The binder covers a mostly helical surface of a cupin from Janthinobacterium psychrotolerans, where aromatic and aliphatic side chains lie among histidines and charged residues. It is a 72-residue minibinder that meets this surface with two helices. All structures and binding outcomes described here come from computation, and none has been measured.

Target sequence: MPGWCATVGLLFEEAHMAAAGHEMLLKRLCEVLIVQLLRHALQHQLISSTALPGASDPALGKAMQAMRTHPGGKWSVAELAALCGMSRSRFARQFHAVVGCPPAQYLNSLRIARAGELLRQGKLVQDIALEVGYSNQPAFTRALRAATQLSPRDWLARNGSGLPG

Starting binder sequence: MEELKREIIEQIAEIVSIVNQIMGILDGIEETSDGKEREELYEQLMDVLEELQEALFEYQYLVRKLEEARNQ

Computed backbone of the complex, before any changes:
């Protein structure tokens, strides 16, 4: 049994109890979970040992939160590194160590996920592209096709009957 | 083999994204004093925790497939 099964169990228990201080405990459990995931990925040779996460870094958490909350923001590696108080190369290395992929790839994944939500809401592809941070509709279409191998129309046909956003 | 490894790395990124969503919800819970808003955030938290569990099961499944492919 991977150790994260117990960690996830504790997350559910703590969230249900809503006791004093549970936000702090839940955050620590999330950090433990990420470390457990990355160690597991290392054991299976999916990431390199030089990418092993150090102690959880709250500054990285802020960068990730910013990208998730506003995927349409202009989140260059330089801006994210500045948010964390790091050089670009140090941020990219630490981000890859914790997340398992480069920051740009992570941001693109968030943008595609957000675009999918907006597509299901019936928003225009042109407006979606700009809202999620692409310079124009062709750039968004290329990014979506690279990530999913589908055009926005085909993606919606396959996924639009799935679930409300 | 390389396609499956890419899938697993993308799954890791998805799990981290879900964890960051949880962190954001927890930040909102810490910042709000409105009981109704707090309760809505706890509902979101429970939904995202279920997504996290499902994503971890998918990760585990993909890694098992990779290990089986490596052992053939």
């Amino acid at each position: 049994m991977p150790g994260w099964c117990a960690t996830v169990g504790l997350l559910f228990e703590e969230a249900h109890m809503a006791a004093a201080g549970h936000e702090m405990l839940l955050k620590r459990l999330c950090e433990v979970l990420i470390v457990q995931l990355l160690r597991h990925a290392l054991q299976h040779q999916l990431i390199s040992s030089t990418a092993l996460p150090g102690a959880s870094d709250p500054a990285l958490g802020k960068a990730m939160q910013a990208m998730r909350t506003h995927p349409g923001g202009k989140w260059s590696v330089a801006e994210l590194a500045a948010l964390c108080g790091m050089s670009r190369s140090r941020f990219a290395r630490q981000f890859h160590a914790v997340v398992g992929c480069p920051p740009a790839q992570y941001l693109n994944s968030l943008r595609i996920a957000r675009a999918g939500e907006l597509l299901r809401q019936g928003k225009l592809v042109q407006d979606i592209a700009l809202e999620v941070g692409y310079s124009n509709q062709p750039a968004f279409t290329r990014a979506l096709r690279a990530a999913t191998q589908l055009s926005p129309r085909d993606w919606l046909a396959r996924n639009g009957s799935g679930l409300p956003g | 083999m390389e396609e499956l490894k890419r899938e697993i790395i993308e799954q890791i990124a998805e799990i981290v994204s879900i964890v960051n969503q949880i962190m954001g919800i927890l930040d909102g819970i810490e910042e709000t004093s409105d009981g109704k808003e707090r309760e809505e955030l706890y509902e979101q938290l429970m939904d995202v925790l279920e997504e996290l569990q499902e994503a971890l099961f998918e990760y585990q499944y993909l890694v098992r497939k990779l290990e089986e492919a490596r052992n053939q």

In the starting model, the binder's first helix runs past target Leu46, Leu37, Ile34, Cys30, Lys27 and Glu23. The second returns past target His22, Phe12, Trp4, His40 and His44. Every substitution is made in the binder, and each mutant is built on and compared with the current lead, initially the starting design.

## Mutant 1: positions 19, 56 and 63

With isoleucine in place of Val19, tyrosine in place of Leu56 and alanine in place of Val63, the modelled interface deteriorates. Ile19 keeps valine's contacts with target Cys30 and Ile34. Tyr56 stays on target Trp4 but exchanges Leu33 for Met1, while Ala63 leaves target His40 and His44 for Leu46. The binder shifts, and its Leu52 also loses target Leu33. A bulky ring at 56 may fit poorly, although no substitution is isolated here.

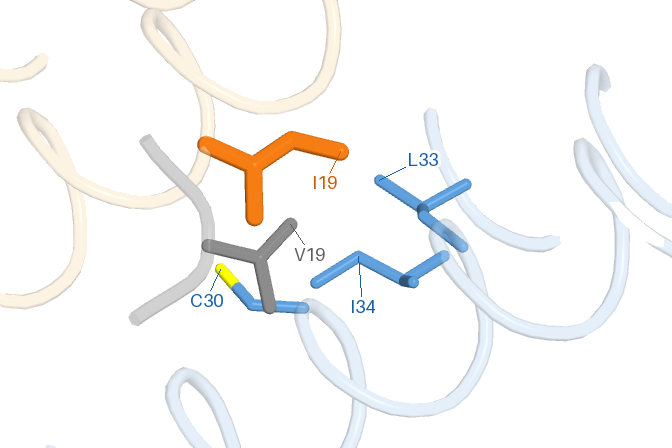
Isoleucine (orange) in place of Val19 (gray), with target Cys30, Leu33 and Ile34 in blue. The close-ups each come from a single predicted structure, whose polar contacts are dashed; some don't hold up in repeat predictions, and the text doesn't count them.

## Mutant 2: positions 42, 49 and 66

Phenylalanine in place of Tyr42, lysine in place of Leu49 and valine in place of Leu66 are together predicted to destabilize the complex. Tyr42 packs against target Ala18 and His22 and hydrogen-bonds to the latter, whereas Phe42, lacking the hydroxyl, makes no stable contact. Lys49 brings a charge to a nonpolar patch, keeping target Phe12 but losing Leu11. Val66 rests more fully on target Leu46 in the shifted pose, apparently without making up for these losses.

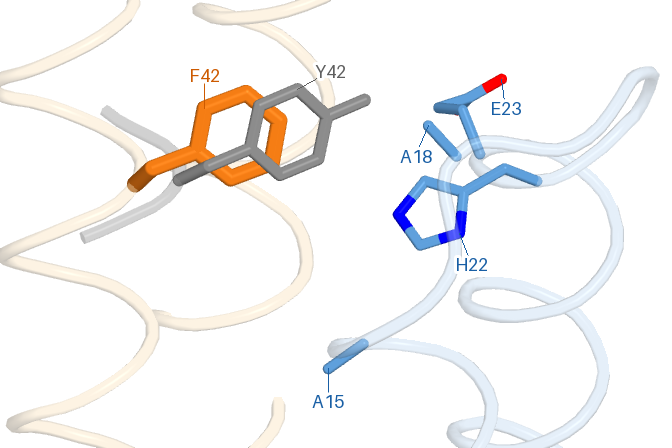
Phenylalanine in place of Tyr42, near target Ala15, Ala18, His22 and Glu23.

## Mutant 3: position 56

Valine in place of Leu56 is expected to reduce affinity. From the second helix, leucine spans target Trp4 and Leu33, but the shorter valine reaches only Trp4. The binder moves and also loses contacts with target Ala15, Ala18 and His44. Valine is still hydrophobic, so the result suggests that length and shape matter here.

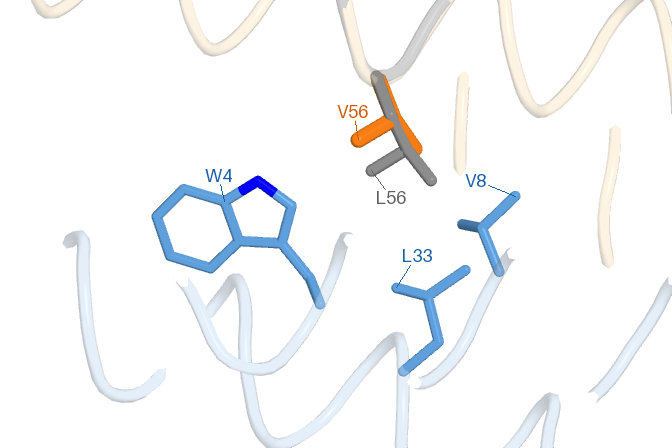
Valine in place of Leu56, with target Trp4, Val8 and Leu33.

## Mutant 4: position 17

Valine in place of Ser17 leaves predicted affinity essentially unchanged. The serine, on the first helix, has no stable partner, and valine only grazes target Tyr106. Elsewhere, binder Tyr42 loses contact with target Ala18. The added nonpolar surface probably buries too little to matter, and the starting design remains the lead.

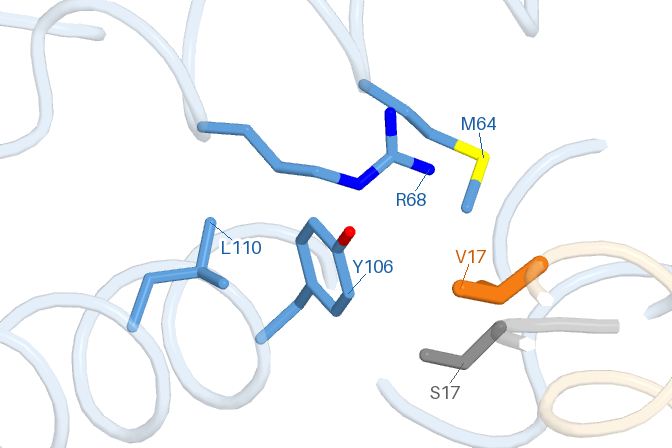
Valine in place of Ser17, near target Met64, Arg68, Tyr106 and Leu110.

## Mutant 5: positions 16, 37 and 60

The modelled interface improves with isoleucine in place of Val16, arginine in place of Glu37 and aspartate in place of Gln60. Position 16 moves from target Val99 to Ile34, joining the hydrophobic strip beneath the first helix. Position 37 has no stable target contact with either charge. Gln60 packs against target Pro2, while the shorter Asp60 only brushes Pro2 and Trp4. The Ile16 contact is a plausible source of the gain, but it is not tested alone. All three substitutions are carried forward.

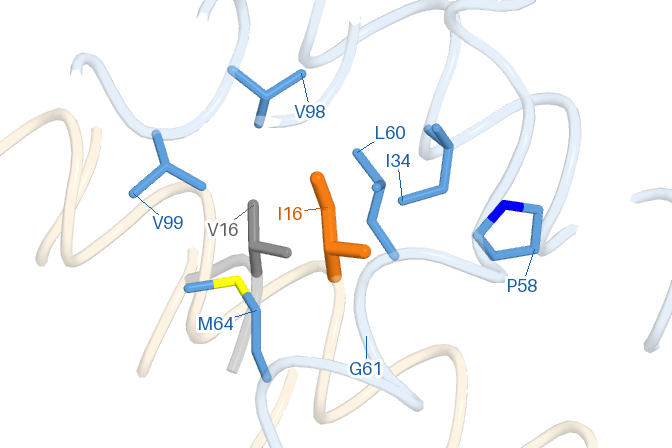
Isoleucine in place of Val16, among target residues including Ile34, Leu60, Val98 and Val99.

## Mutant 6: position 56

Glutamine in place of Leu56 is predicted to destabilize the complex severely. It lies against target Trp4, Cys5 and Val8, and binder Ile15 also reaches Trp4, but the contact between position 56 and target Leu33 disappears. An amide among largely nonpolar neighbours probably gives up water without finding hydrogen-bond partners. Touching additional residues does not necessarily make a better fit.

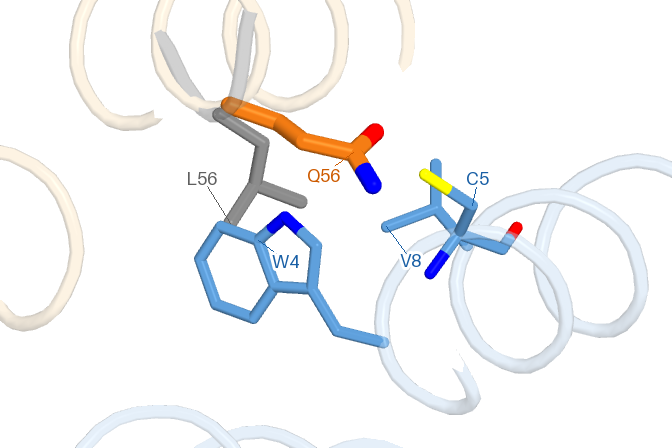
Glutamine in place of Leu56, beside target Trp4, Cys5 and Val8.

## Mutant 7: positions 5, 10 and 70

A mutant with threonine in place of Lys5, tyrosine in place of Glu10 and phenylalanine in place of Arg70 is expected to reduce affinity sharply. Tyr10 creates an interface with target Cys101, Tyr106 and Ser109, where glutamate had no stable contact. However, Thr5 scarcely reaches target Leu46, against which the long lysine chain packs, and Phe70 loses arginine's hydrogen bond to the target His44 backbone. Both losses fall where the binder's termini meet the target, suggesting that this end helps hold it in place.

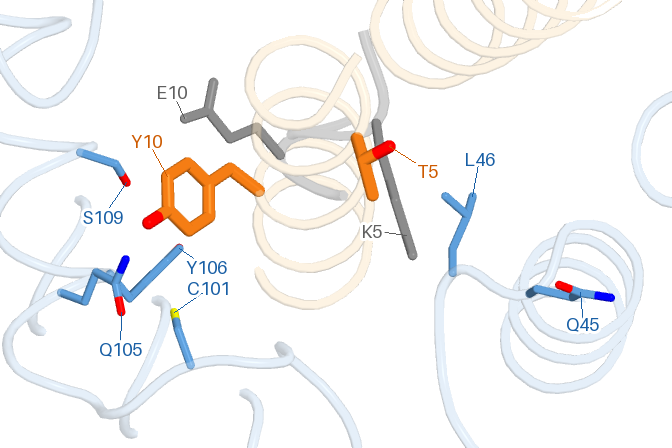
Tyrosine in place of Glu10 and threonine in place of Lys5, with target Gln45, Leu46, Cys101, Tyr106 and Ser109.

## Mutant 8: positions 5, 12 and 49

With glutamate in place of Lys5 and alanine in place of both Ile12 and Leu49, the modelled interface deteriorates drastically. The binder cannot be placed reliably, so its new contacts are unknown. In the current lead, Lys5 rests on target Leu46, Ile12 on Leu37, and Leu49 on Leu11 and Phe12. The alanines would remove hydrophobic bulk from both helices at once, a likely cause that cannot be separated from the charge reversal.

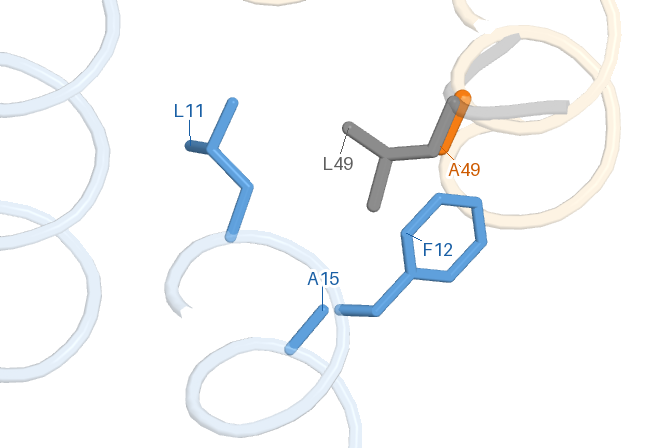
Alanine in place of Leu49, overlaid on the lead's pose beside target Leu11, Phe12 and Ala15.

## Mutant 9: positions 8, 30 and 67

Leucine in place of Ile8, phenylalanine in place of Glu30 and proline in place of Glu67 are predicted to destabilize the complex greatly. Again, no trustworthy binding arrangement emerges. In the lead, Ile8 packs against target Leu46, Glu30 forms a salt bridge with target Lys27, and Glu67 hydrogen-bonds to target His44. Phenylalanine cannot supply the charge, and proline lacks the hydrogen-bonding side chain and tends to break helices. Either could contribute.

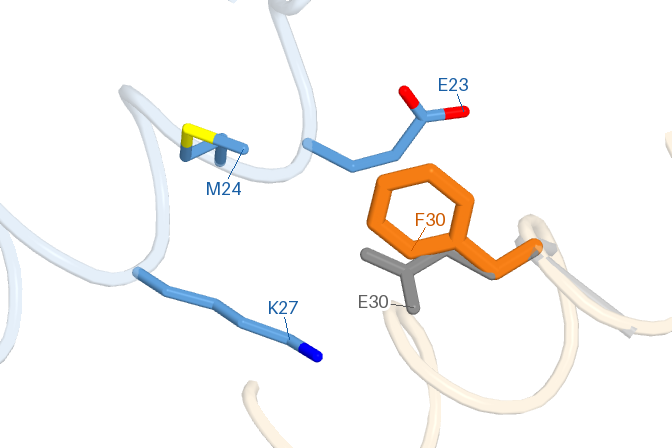
Phenylalanine in place of Glu30, overlaid on the lead's pose beside target Glu23, Met24 and Lys27.

## Mutant 10: position 26

Alanine in place of binder Leu26 is expected to enhance affinity. Despite its size, it contacts the same target residues: Glu23, Leu26 and Lys27. The binder shifts, losing the contacts of its Ile16, Met46 and Gln53 with target Ile34, Ala15 and Val8, respectively. Those changes do not explain the gain, though a small, helix-favouring residue may let the first helix settle more comfortably. This mutant becomes the current lead.

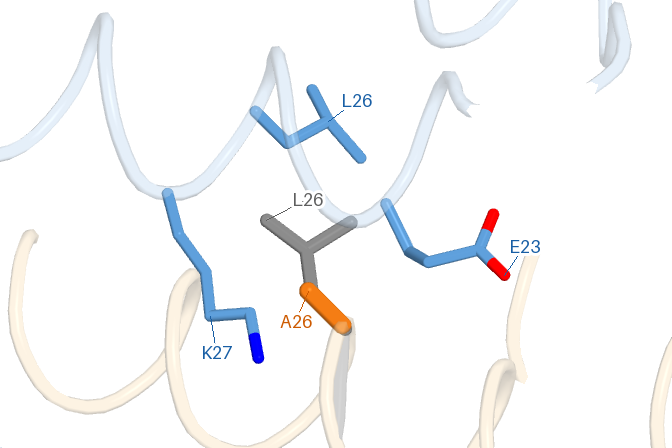
Alanine in place of binder Leu26, facing target Glu23, Leu26 and Lys27.

## Mutant 11: positions 9, 17 and 21

The modelled interface deteriorates with proline in place of Ile9 and tyrosine in place of both Ser17 and Gln21. Positions 17 and 21 have no stable partners in the lead, but Tyr17 packs against target Ser109 and Ala113, and Tyr21 skims Glu117. Position 9 trades a marginal contact with target Leu46 for one with Gly100. Binder Tyr59 loses its hydrogen bond to the target Ala41 backbone. That loss, or strain from proline within the first helix, may outweigh the new packing.

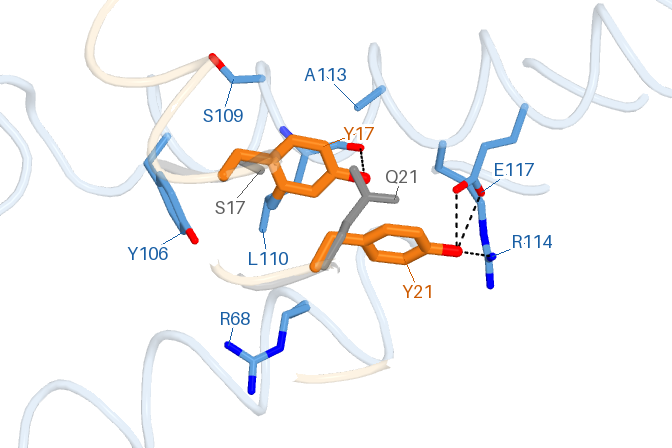
Tyrosine in place of Ser17 and Gln21, near target residues including Ser109, Ala113 and Glu117.

## Mutant 12: position 66

Phenylalanine in place of Leu66 has little effect on the predicted stability of the complex. Near the end of the second helix, the ring turns a glancing contact with target Leu46 into fuller packing. This peripheral position seems to tolerate extra bulk without rewarding it, and the lead keeps leucine.

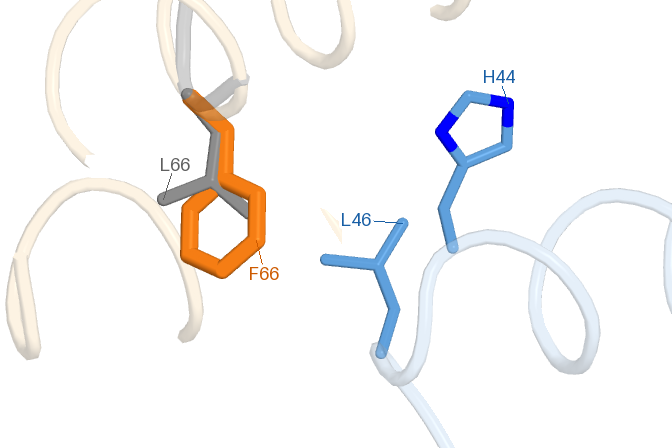
Phenylalanine in place of Leu66, next to target His44 and Leu46.

## Mutant 13: positions 7, 63 and 70

Together, aspartate in place of Glu7, isoleucine in place of Val63 and glutamate in place of Arg70 are expected to reduce affinity. Position 7 remains without a stable partner, and Ile63 preserves the packing against target His40 and His44. Glu70 cannot donate arginine's hydrogen bond to the target His44 backbone, and binder Asn20 loses contact with target Arg68. As in mutant 7, a role for Arg70 is suggested but not isolated.

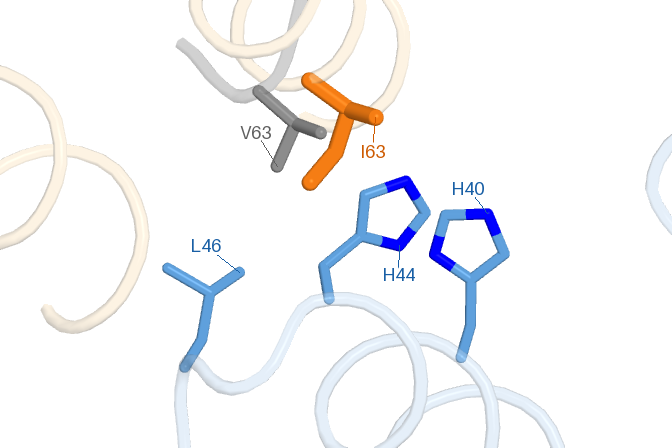
Isoleucine in place of Val63, with target His40, His44 and Leu46.

## Mutant 14: positions 19, 28 and 42

Alanine in place of Val19, arginine in place of Gly28 and histidine in place of Tyr42 are predicted to stabilize the complex. Ala19 gives up target Cys30 but keeps Ile34. His42 no longer packs against target His22, yet retains both the hydrogen bond to it and the Ala18 contact, which Phe42 loses in mutant 2. Arg28, like glycine, has no stable target contact, but may stiffen the helix.

Along the first helix, binder Ile16 regains target Ile34 and reaches Tyr106, to which binder Asn20 now hydrogen-bonds. The smaller residue at 19 may permit this fit, although the credit cannot be divided. All three substitutions enter the lead.

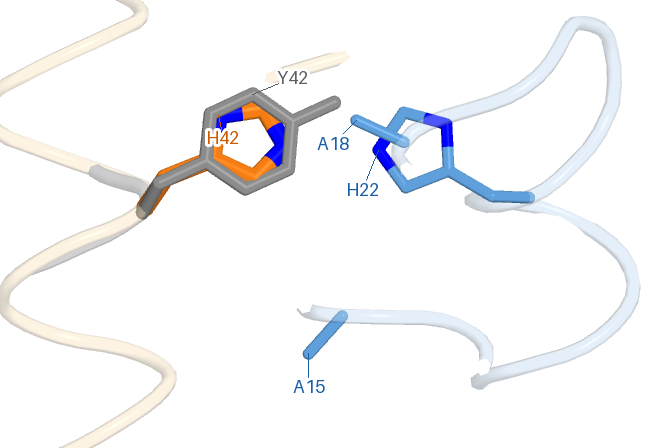
Histidine in place of Tyr42, beside target Ala15, Ala18 and His22.

## Mutant 15: positions 49, 56 and 66

With glutamine in place of Leu49, methionine in place of Leu56 and isoleucine in place of Leu66, the modelled interface deteriorates. Met56 preserves contact with target Trp4 and Leu33, and Ile66 packs more fully on target Leu46. Gln49 keeps target Leu11 but exchanges Phe12 for Ala15, placing a polar group on a hydrophobic patch. Binder Lys5 also loses target Gln45 and Leu46, and binder Ile16 loses Tyr106. New interactions, including a salt bridge from binder Asp27 to target Arg68, apparently do not compensate.

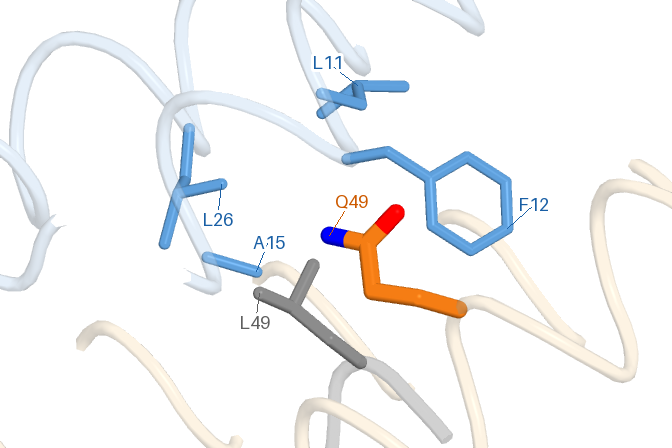
Glutamine in place of Leu49, with target Leu11, Phe12, Ala15 and Leu26.

## Mutant 16: position 10

Expected affinity stays about level with arginine in place of Glu10. Glutamate just brushes target Gln105, and arginine finds no stable partner. Binder Asp27 gains a salt bridge to target Arg68, while binder Ile16 loses target Tyr106. Position 10 appears exposed enough to accept either charge, and the lead is unchanged.

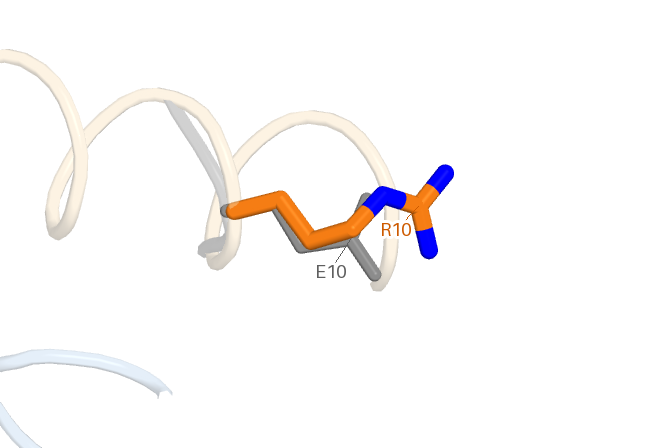
Arginine in place of Glu10, with no target residue close enough to be drawn.

## Mutant 17: positions 10, 21 and 59

Threonine in place of Glu10, valine in place of Gln21 and asparagine in place of Tyr59 are predicted to destabilize the complex profoundly. The model gives no dependable placement of the binder. In the lead, Glu10 and Gln21 make only marginal contacts, whereas Tyr59 packs against target Trp4, Leu37, His40 and Leu46 and hydrogen-bonds to His40 and the Ala41 backbone. Asparagine lacks the ring and the reach to do the same, making it the likeliest cause. The two β-branched residues could also weaken the first helix.

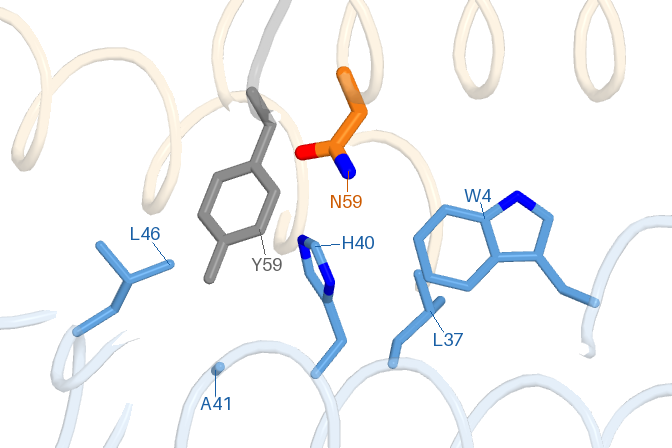
Asparagine in place of Tyr59, with target Trp4, Leu37, His40, Ala41 and Leu46.

## The resulting design

Mutant 14 is the best design overall, with a confidently modelled interface and a large predicted improvement over the start. It carries Ile16, Ala19, Ala26, Arg28, Arg37, His42 and Asp60.

Final binder sequence: MEELKREIIEQIAEIISIANQIMGIADRIEETSDGKRREELHEQLMDVLEELQEALFEYDYLVRKLEEARNQ

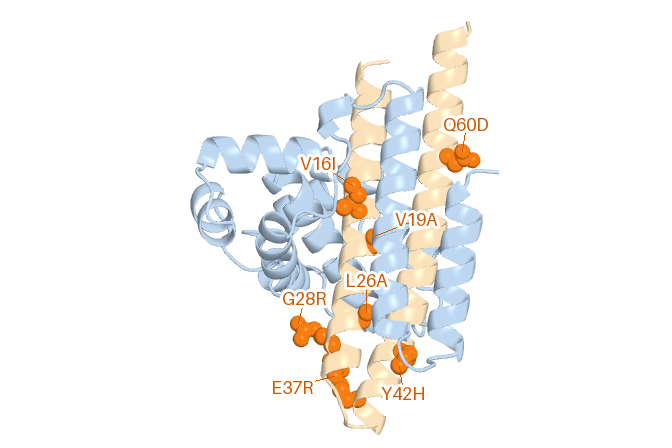
The final complex, with the target in pale blue, the binder in pale orange and the side chains that differ from the start as orange spheres.

## What the target wants from a binder

The predictions favor a hydrophobic core supplied by both helices. On the first, binder Ile8 covers target Leu46, Ile12 and Ile15 cover Leu37, Ile16 reaches Ile34 and Tyr106, and Ile22 and Met23 cover Cys30. On the second, binder Leu49 sits on target Leu11 and Phe12, Leu56 spans Trp4 and Leu33, and Tyr59 combines aromatic packing with hydrogen bonds around His40. The evidence is most direct for leucine at 56, where valine and glutamine are each predicted to weaken binding on their own. Alanine is favored over leucine at binder position 26 and, less certainly, suits position 19.

Around this core, the favored models have acidic binder residues at 27 and 30 facing target Lys27, a hydrogen-bonding ring at 42 facing target His22, and Asn20 bonded to target Arg68 and Tyr106. Binder Lys5, Glu67 and Arg70 hold the target stretch from His44 to Leu46.

The predictions argue against a shorter or polar residue at 56. On the evidence of combined substitutions, they also discourage small or polar residues at 49, removal of Tyr59 or Arg70, and proline within either helix. Valine at 17, phenylalanine at 66 and arginine at 10 are tolerated but bring no clear predicted benefit.